# Substitutions in a helical minibinder against a cyanobacterial DUF4926 protein

A phenylalanine near the N terminus marked the binding site on the target, a DUF4926 domain-containing protein from Cyanophyceae. It lay in a patch of hydrophobic strand residues, bordered by tryptophans, glutamates and an acidic loop. The binder was a helical design of 85 residues. All structures and binding outcomes described here were computed, and none was measured.

Target sequence: MIEPELFDVIELLRDLPDYQLKAGQQGAIVECYENGKFEVEFSDSDGETLALCPLSSEQFIVVWKAKTKQWLSLAEKVASVVFHLSDEHRREVLDFARFLYQR

Starting binder: GAEEARELRIEMFRVLLRKLTARYKEYARENGEEEDDQAMIAYVVFGASLIMDQYKDEGIPLDPDKVSDEYVDEFLEENEEEILQ

Here is the predicted structure of the unmutated complex.
């Protein structure tokens, strides 16, 4: 599991209608709270704040690590999403992956 | 207190994001390159994180209203190659 840390870039897994944000939008962690929540800055293409909102780790995946300066690979992103799934849905992902592997 | 310090760090980071976004766009324009969203995010967020680390390491007081354009420009000249990779 990829631990979210300060200044990591994250990607939303679900829409946040109260903040007018869509799944797939990326933001930067600007504060890590003691309760395991993260303050995330979502900016427009000019660097202006679209939203500054507290998120729980199950609402997003890390896509860029500040500590290593590396984008996560597709395999790492898939694993990150799977980490947040139920065992039932993890089984479905595994079954589909095996199908793709065998063609 | 701790909450005030946290709010100051958040505001400082937001100021840096705005300044670095403008610098990335200028860099792309000057080099005849198309703006790429992932490259911009990495440039801007990584650049801001490094500046925040330098403020901390040098003991510079956080003051979002007094972030020097000269400091940011000098920082970028010294670190831009690393940031762009």
């Amino acid at each position: 599991m990829i631990e979210p840390e300060l200044f990591d870039v994250i990607e939303l897994l679900r829409d946040l209608p109260d903040y007018q944000l869509k799944a797939g939008q990326q933001g930067a962690i600007v504060e890590c709270y003691e309760n395991g929540k993260f303050e995330v800055e979502f900016s427009d293409s000019d660097g202006e704040t679209l939203a500054l909102c507290p998120l729980s780790s199950e609402q997003f995946i890390v896509v860029w690590k500040a500590k290593t300066k590396q984008w996560l690979s597709l395999a790492e992103k898939v694993a990150s999403v799977v980490f947040h799934l139920s065992d039932e849905h993890r089984r479905e992902v595994l079954d589909f992956a095996r199908f793709l592997y065998q063609r | 207190g701790a909450e005030e310090a946290r709010e100051l760090r958040i505001e400082m980071f937001r100021v840096l994001l705005r300044k670095l976004t403008a610098r990335y766009k200028e860099y792309a324009r000057e080099n005849g390159e198309e703006e790429d969203d992932q490259a911009m995010i990495a440039y801007v967020v990584f650049g801001a994180s490094l500046i925040m680390d330098q403020y901390k390491d040098e003991g510079i007081p956080l003051d979002p209203d007094k972030v020097s354009d000269e400091y940011v420009d000098e920082f970028l000249e010294e670190n831009e190659e690393e940031i762009l990779q």

In the starting model, that phenylalanine, target F7, met binder F13 from helix 1 and binder S49 and M52 from helix 2. Helix 1 ran from target E31 and Y33 to the loop spanning S45 to T49, while helix 2 covered target V9, A28, W64 and W71. Each variant was made from the best design so far, the incumbent, and compared with it.

## The target's E31 strand and W64 patch

R9K, in binder helix 1, was predicted to be a roughly neutral change. Lysine kept the salt bridge that arginine had made with target E31, suggesting that either positive side chain could serve there. Elsewhere, binder R6 gained a hydrogen bond to target Y33, and binder R14 lost its salt bridge with target E41. The starting design remained the incumbent.

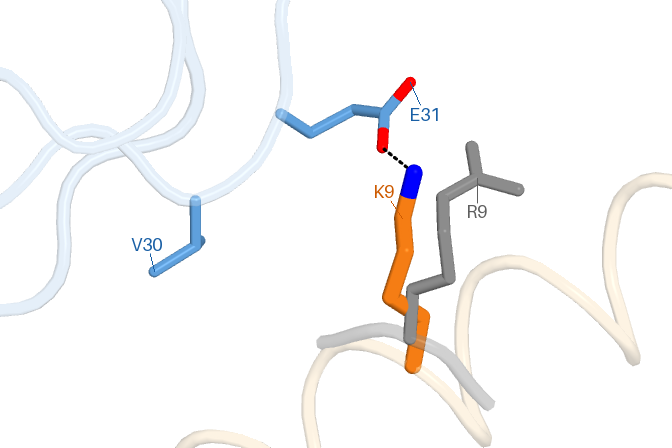
Binder R9K beside target V30 and E31, with the old side chain in gray, the new one in orange and target residues in blue. Throughout, dashed lines are the polar contacts of just the one model drawn; the text counts only contacts that most of the models share.

The variant combining I10M and R18K was expected to bind more weakly than the incumbent. Both positions lay in helix 1, where I10 had rested against target V30, E31 and L52, and R18 against target E48. The variant could not be placed reliably on the target, so its contacts were unknown and neither substitution could be blamed alone. Both were discarded.

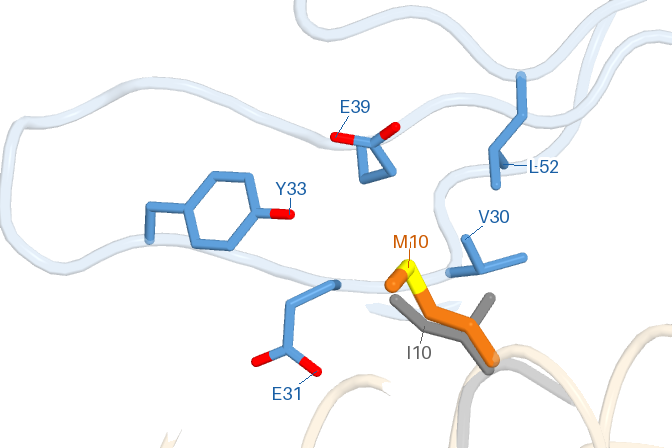
Binder I10M with target V30, E31, Y33, E39 and L52.

With F46Y and D63N together, the binder was modelled as associating more readily than the incumbent. In helix 2, tyrosine lay against target W64 and K69 just as phenylalanine had, while loop position 63 made no lasting contact as either residue. The pair added a hydroxyl and removed a negative charge, but the unchanged contacts did not show which mattered. Both substitutions were carried forward.

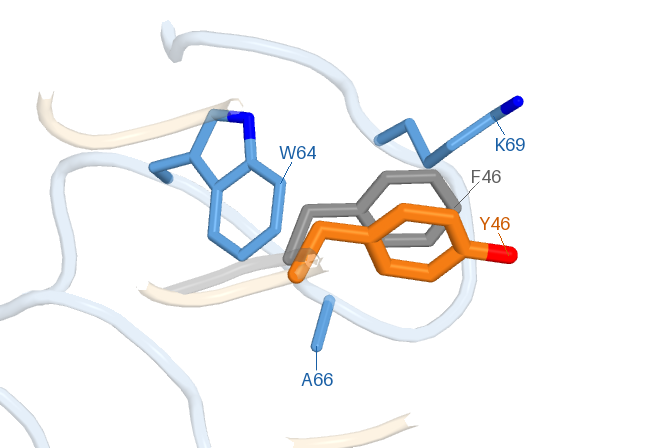
Binder F46Y with target W64, A66 and K69.

Predicted binding after I10A was sharply reduced. The isoleucine in helix 1 had spanned target V30, E31 and L52, and with alanine no dependable binding mode emerged. A methyl group was probably too small to cover this largely nonpolar surface. I10 was retained.

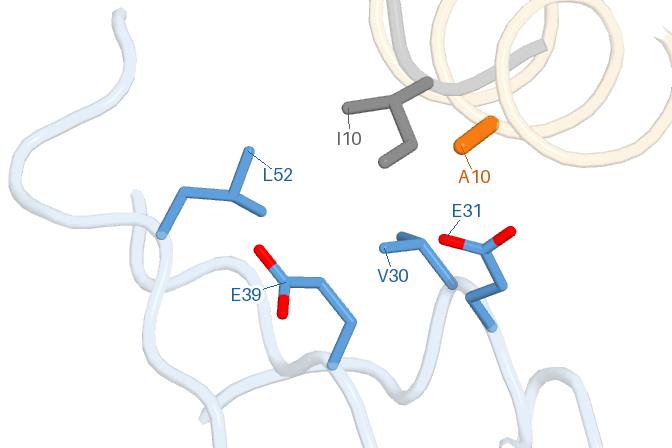
Binder I10A with target V30, E31, E39 and L52.

## Around target W64, K69 and F7

A42S registered as a possible neutral change in computed affinity. Serine preserved the helix 2 alanine's contact with target W64 and added a hydrogen bond to it. That bond may only have repaid the cost of taking a hydroxyl out of water. The substitution was not adopted.

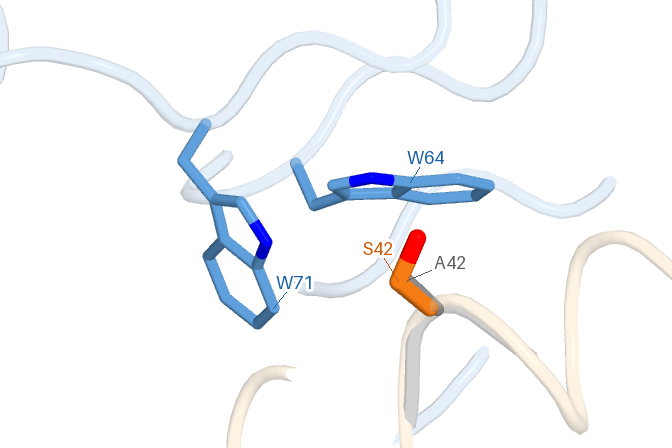
Binder A42S with target W64 and W71.

E82Y, in helix 3, likely made a poorer binder than the incumbent, according to the prediction. The backbone hydrogen bond to target K69 persisted, so the contacts did not explain the decline. Glutamate may have offered a longer-range attraction to the lysine that tyrosine could not. E82 stayed.

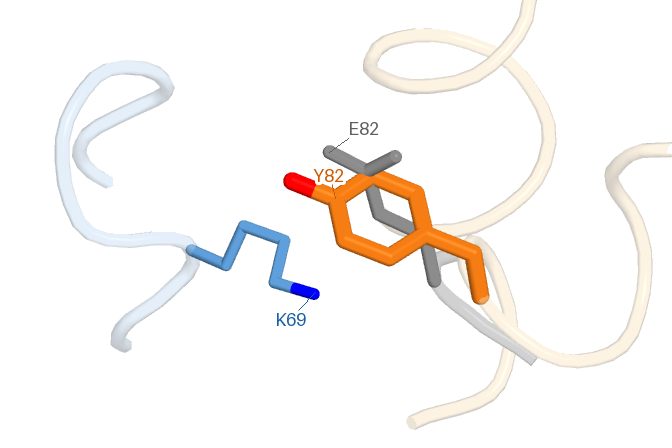
Binder E82Y with target K69.

R9E was predicted to give a worse binder. The salt bridge to target E31 disappeared, and the binder shifted so that the new glutamate lay against target F7. Binder R6 left target E31 and Y33, binder I10 lost target E31 and picked up L6 and F7, and binder R14 reached target V30. Because lysine had been tolerated here, the reversal of charge opposite E31 was the probable cause. The variant was dropped.

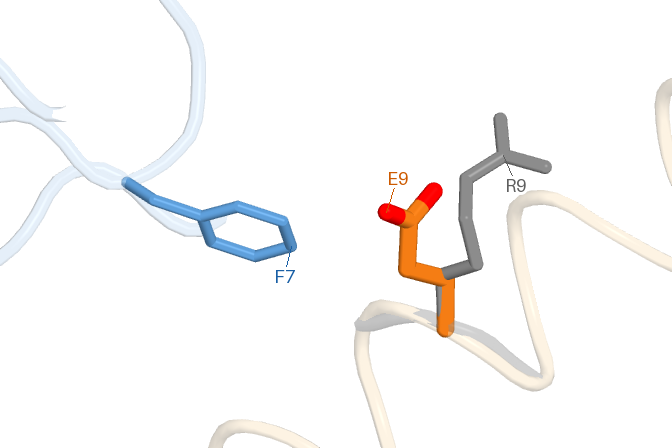
Binder R9E with target F7, the old binder superimposed on the new pose.

The S49A variant was expected to show weaker binding than the incumbent. Serine and alanine both touched target F7 from helix 2, leaving no change in contacts to account for the result. The hydroxyl may have given a closer fit against the ring. Serine was kept.

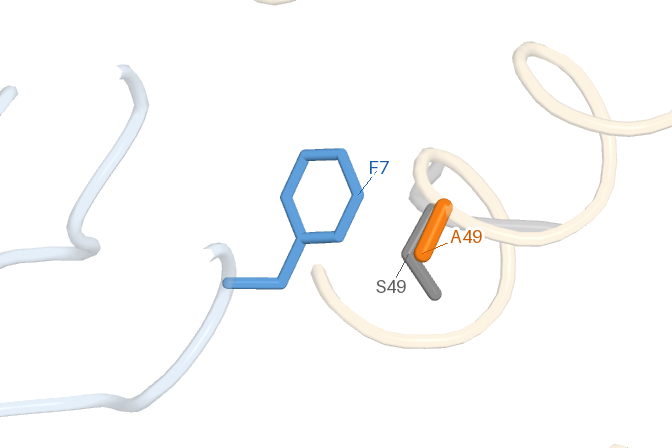
Binder S49A with target F7.

## The target's acidic rim and hydrophobic strands

The R14W variant was modelled as associating far less readily than the incumbent. From helix 1, arginine had formed a salt bridge with target E41 and a hydrogen bond to target T49, while lying against both and against L52. With tryptophan, the binder's position became uncertain. A rigid, uncharged indole presumably could not replace a flexible cation at this acidic site, and R14 was retained.

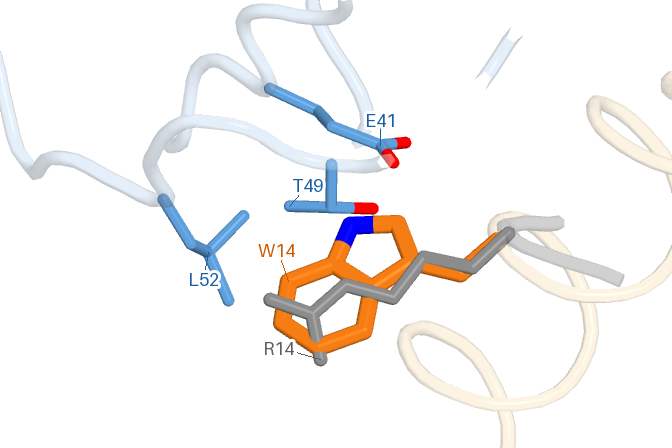
Binder R14W with target E41, T49 and L52.

After A42R, computed binding was reduced. Alanine had sat against target W64, whereas arginine only grazed target W64 and K69. Binder E82 also exchanged its backbone hydrogen bond to K69 for a salt bridge. Taken with the tolerated serine, this suggested that a small side chain best let helix 2 approach the tryptophan. The incumbent was unchanged.

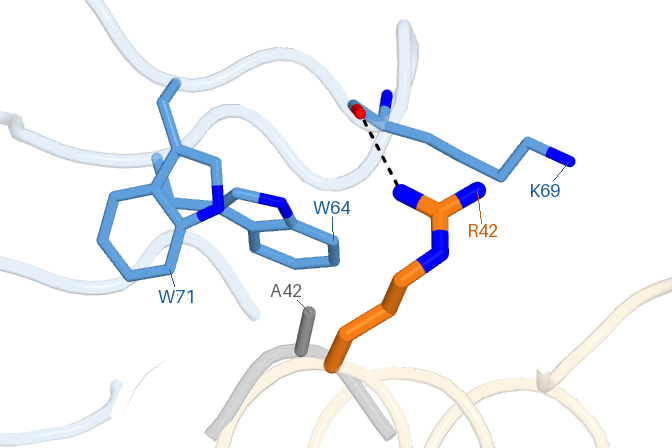
Binder A42R with target W64, K69 and W71.

The pairing of R9M and V45I was flagged as a possible loss of predicted affinity. In helix 1, methionine gave up the salt bridge with target E31 and found no stable partner, and binder I10 lost its own contact with E31. In helix 2, isoleucine kept valine's contacts with target V9 and A28 and extended to F7 and W64. Loss of the positive charge would fit the earlier results at position 9, but the effect of V45I could not be separated. Neither was kept.

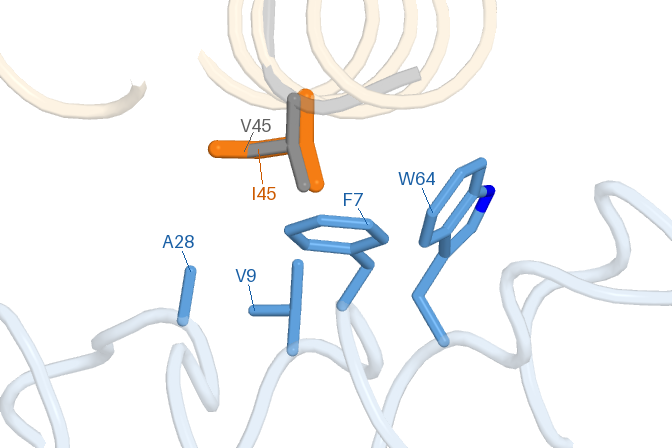
Binder V45I with target F7, V9, A28 and W64.

R6P in the binder gave what was likely a poorer partner for the target, as modelled. Arginine had lain across target E31 and Y33, and proline reached only E31, although binder I10 gained a contact with target E39. The shorter reach, the lost charge and proline's tendency to distort a helix could each have contributed. R6 remained in helix 1.

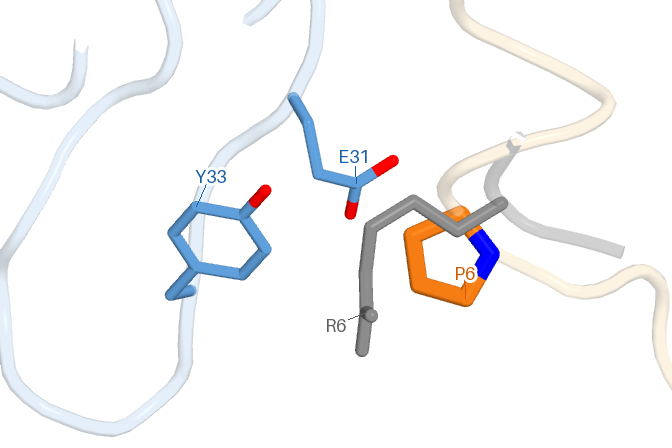
Binder R6P with target E31 and Y33.

M40L was predicted to produce a worse binder. Methionine had extended from helix 2 to target S45 in the acidic loop, and the leucine variant yielded no trustworthy complex from which to read contacts. A shorter, branched side chain may have adapted less well to the loop. The substitution was discarded.

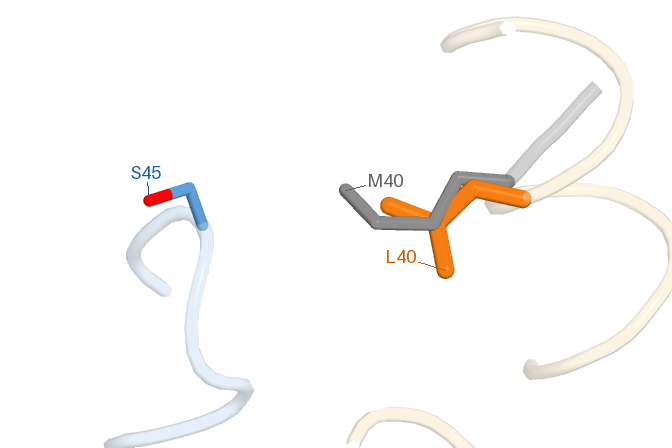
Binder M40L with target S45.

## The helix 2 face and target E41

The I41T variant was expected to bind much more strongly than the incumbent. Threonine touched target V9 and W71 from helix 2, as isoleucine had, and the only other change was that binder L17 lost contact with target E41. These contacts did not explain so large a gain. One possibility was that a smaller, more polar side chain, still β-branched, suited the edge of the hydrophobic patch. This variant became the incumbent.

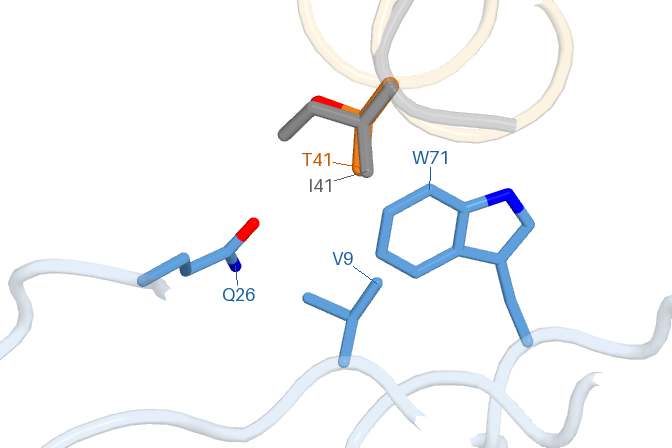
Binder I41T with target V9, Q26 and W71.

The reversion Y46F was modelled as associating far less readily than the incumbent. Either ring lay against target W64 and K69, so the contacts gave no reason for the difference. The variant did isolate the tyrosine hydroxyl, which perhaps suited the polar surroundings of the lysine. It also suggested that F46Y had contributed to the earlier paired gain, although T41 had not then been present. Y46 was retained.

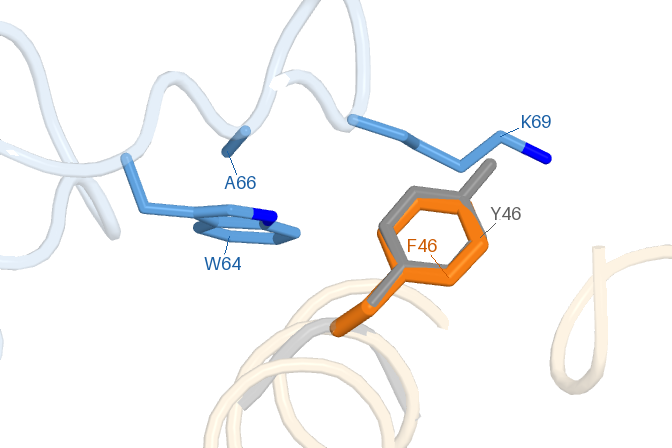
Binder Y46F with target W64, A66 and K69.

Predicted binding after R14H was greatly reduced. Histidine still touched target E41 and formed a hydrogen bond to it, and binder L17 regained its contact there. However, the salt bridge with E41 and the hydrogen bond to target T49 were gone. Together with R14W, this implied that the site called for arginine's charge and reach. The incumbent stood.

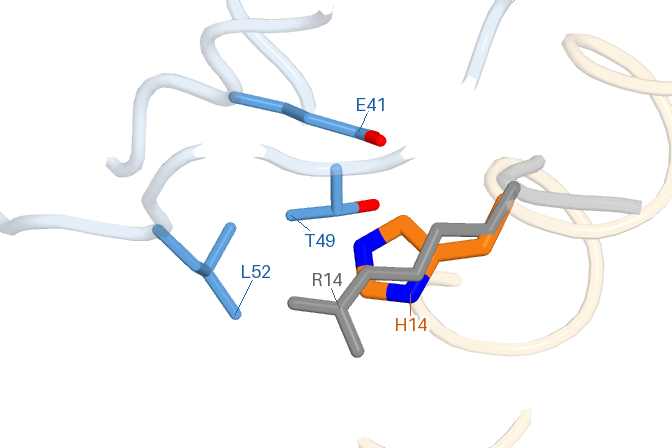
Binder R14H with target E41, T49 and L52.

D53N, in helix 2, was flagged as a possible gain in computed affinity. Aspartate and asparagine alike only brushed target F7. Elsewhere, binder R6 gained a salt bridge with target E39 and ceased to pack against Y33, while binder I10 lost contact with target E31. Removing a negative charge may have eased repulsion from the acidic target surface. The substitution was carried forward.

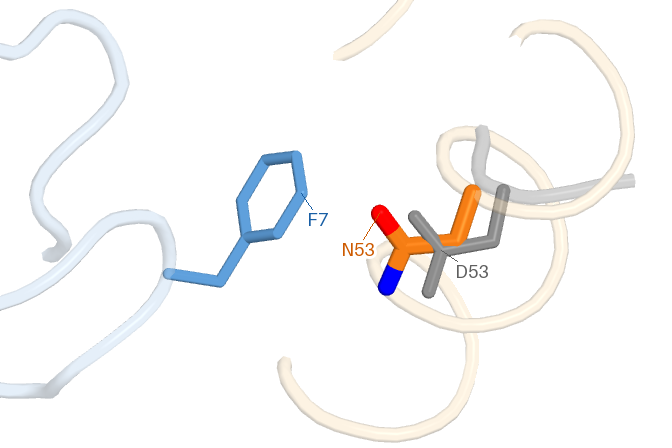
Binder D53N with target F7.

## The interface as a whole

The best design carried I41T, F46Y, D53N and D63N, and was predicted to bind far better than the starting design, with a confidently modelled interface.

Final binder: GAEEARELRIEMFRVLLRKLTARYKEYARENGEEEDDQAMTAYVVYGASLIMNQYKDEGIPLNPDKVSDEYVDEFLEENEEEILQ

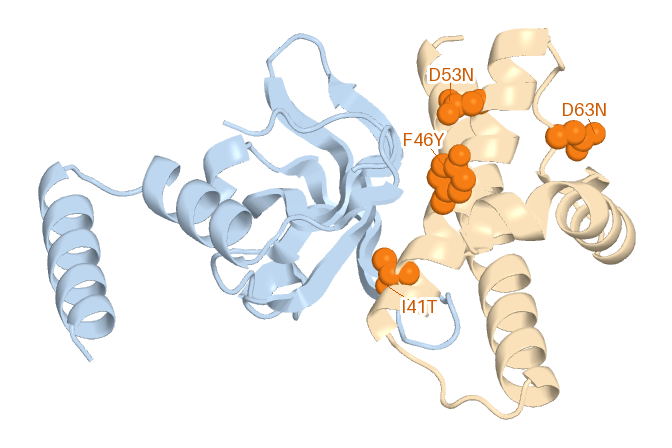
The final complex, with the target in pale blue, the binder in pale orange and side chains that differ from the start as orange spheres.

Along helix 1, the predictions favored positive side chains flanking a hydrophobic center. Binder R6 faced target E31, Y33 and E39, arginine or lysine at position 9 paired with target E31, and binder R14 bridged target E41 and T49. Isoleucine was preferred at position 10, against target L52. Binder F13 on target F7, A28 and V30, and binder K25 on target S45 and D46, were present in both the starting and final interfaces but were never varied.

Along helix 2, they favored methionine at position 40 against target S45, threonine at 41 against V9 and W71, a small residue at 42 against W64, and tyrosine at 46 against W64 and K69. Near target F7, serine was preferred at position 49 and neutral asparagine at 53, while in helix 3 glutamate was preferred to tyrosine at 82.

The changes most to be avoided, by these predictions, were shrinking binder I10 to alanine, replacing R14 with a ring and removing the hydroxyl of Y46. Smaller predicted losses argued against an acidic residue opposite target E31, proline at binder position 6 and a long side chain at binder position 42.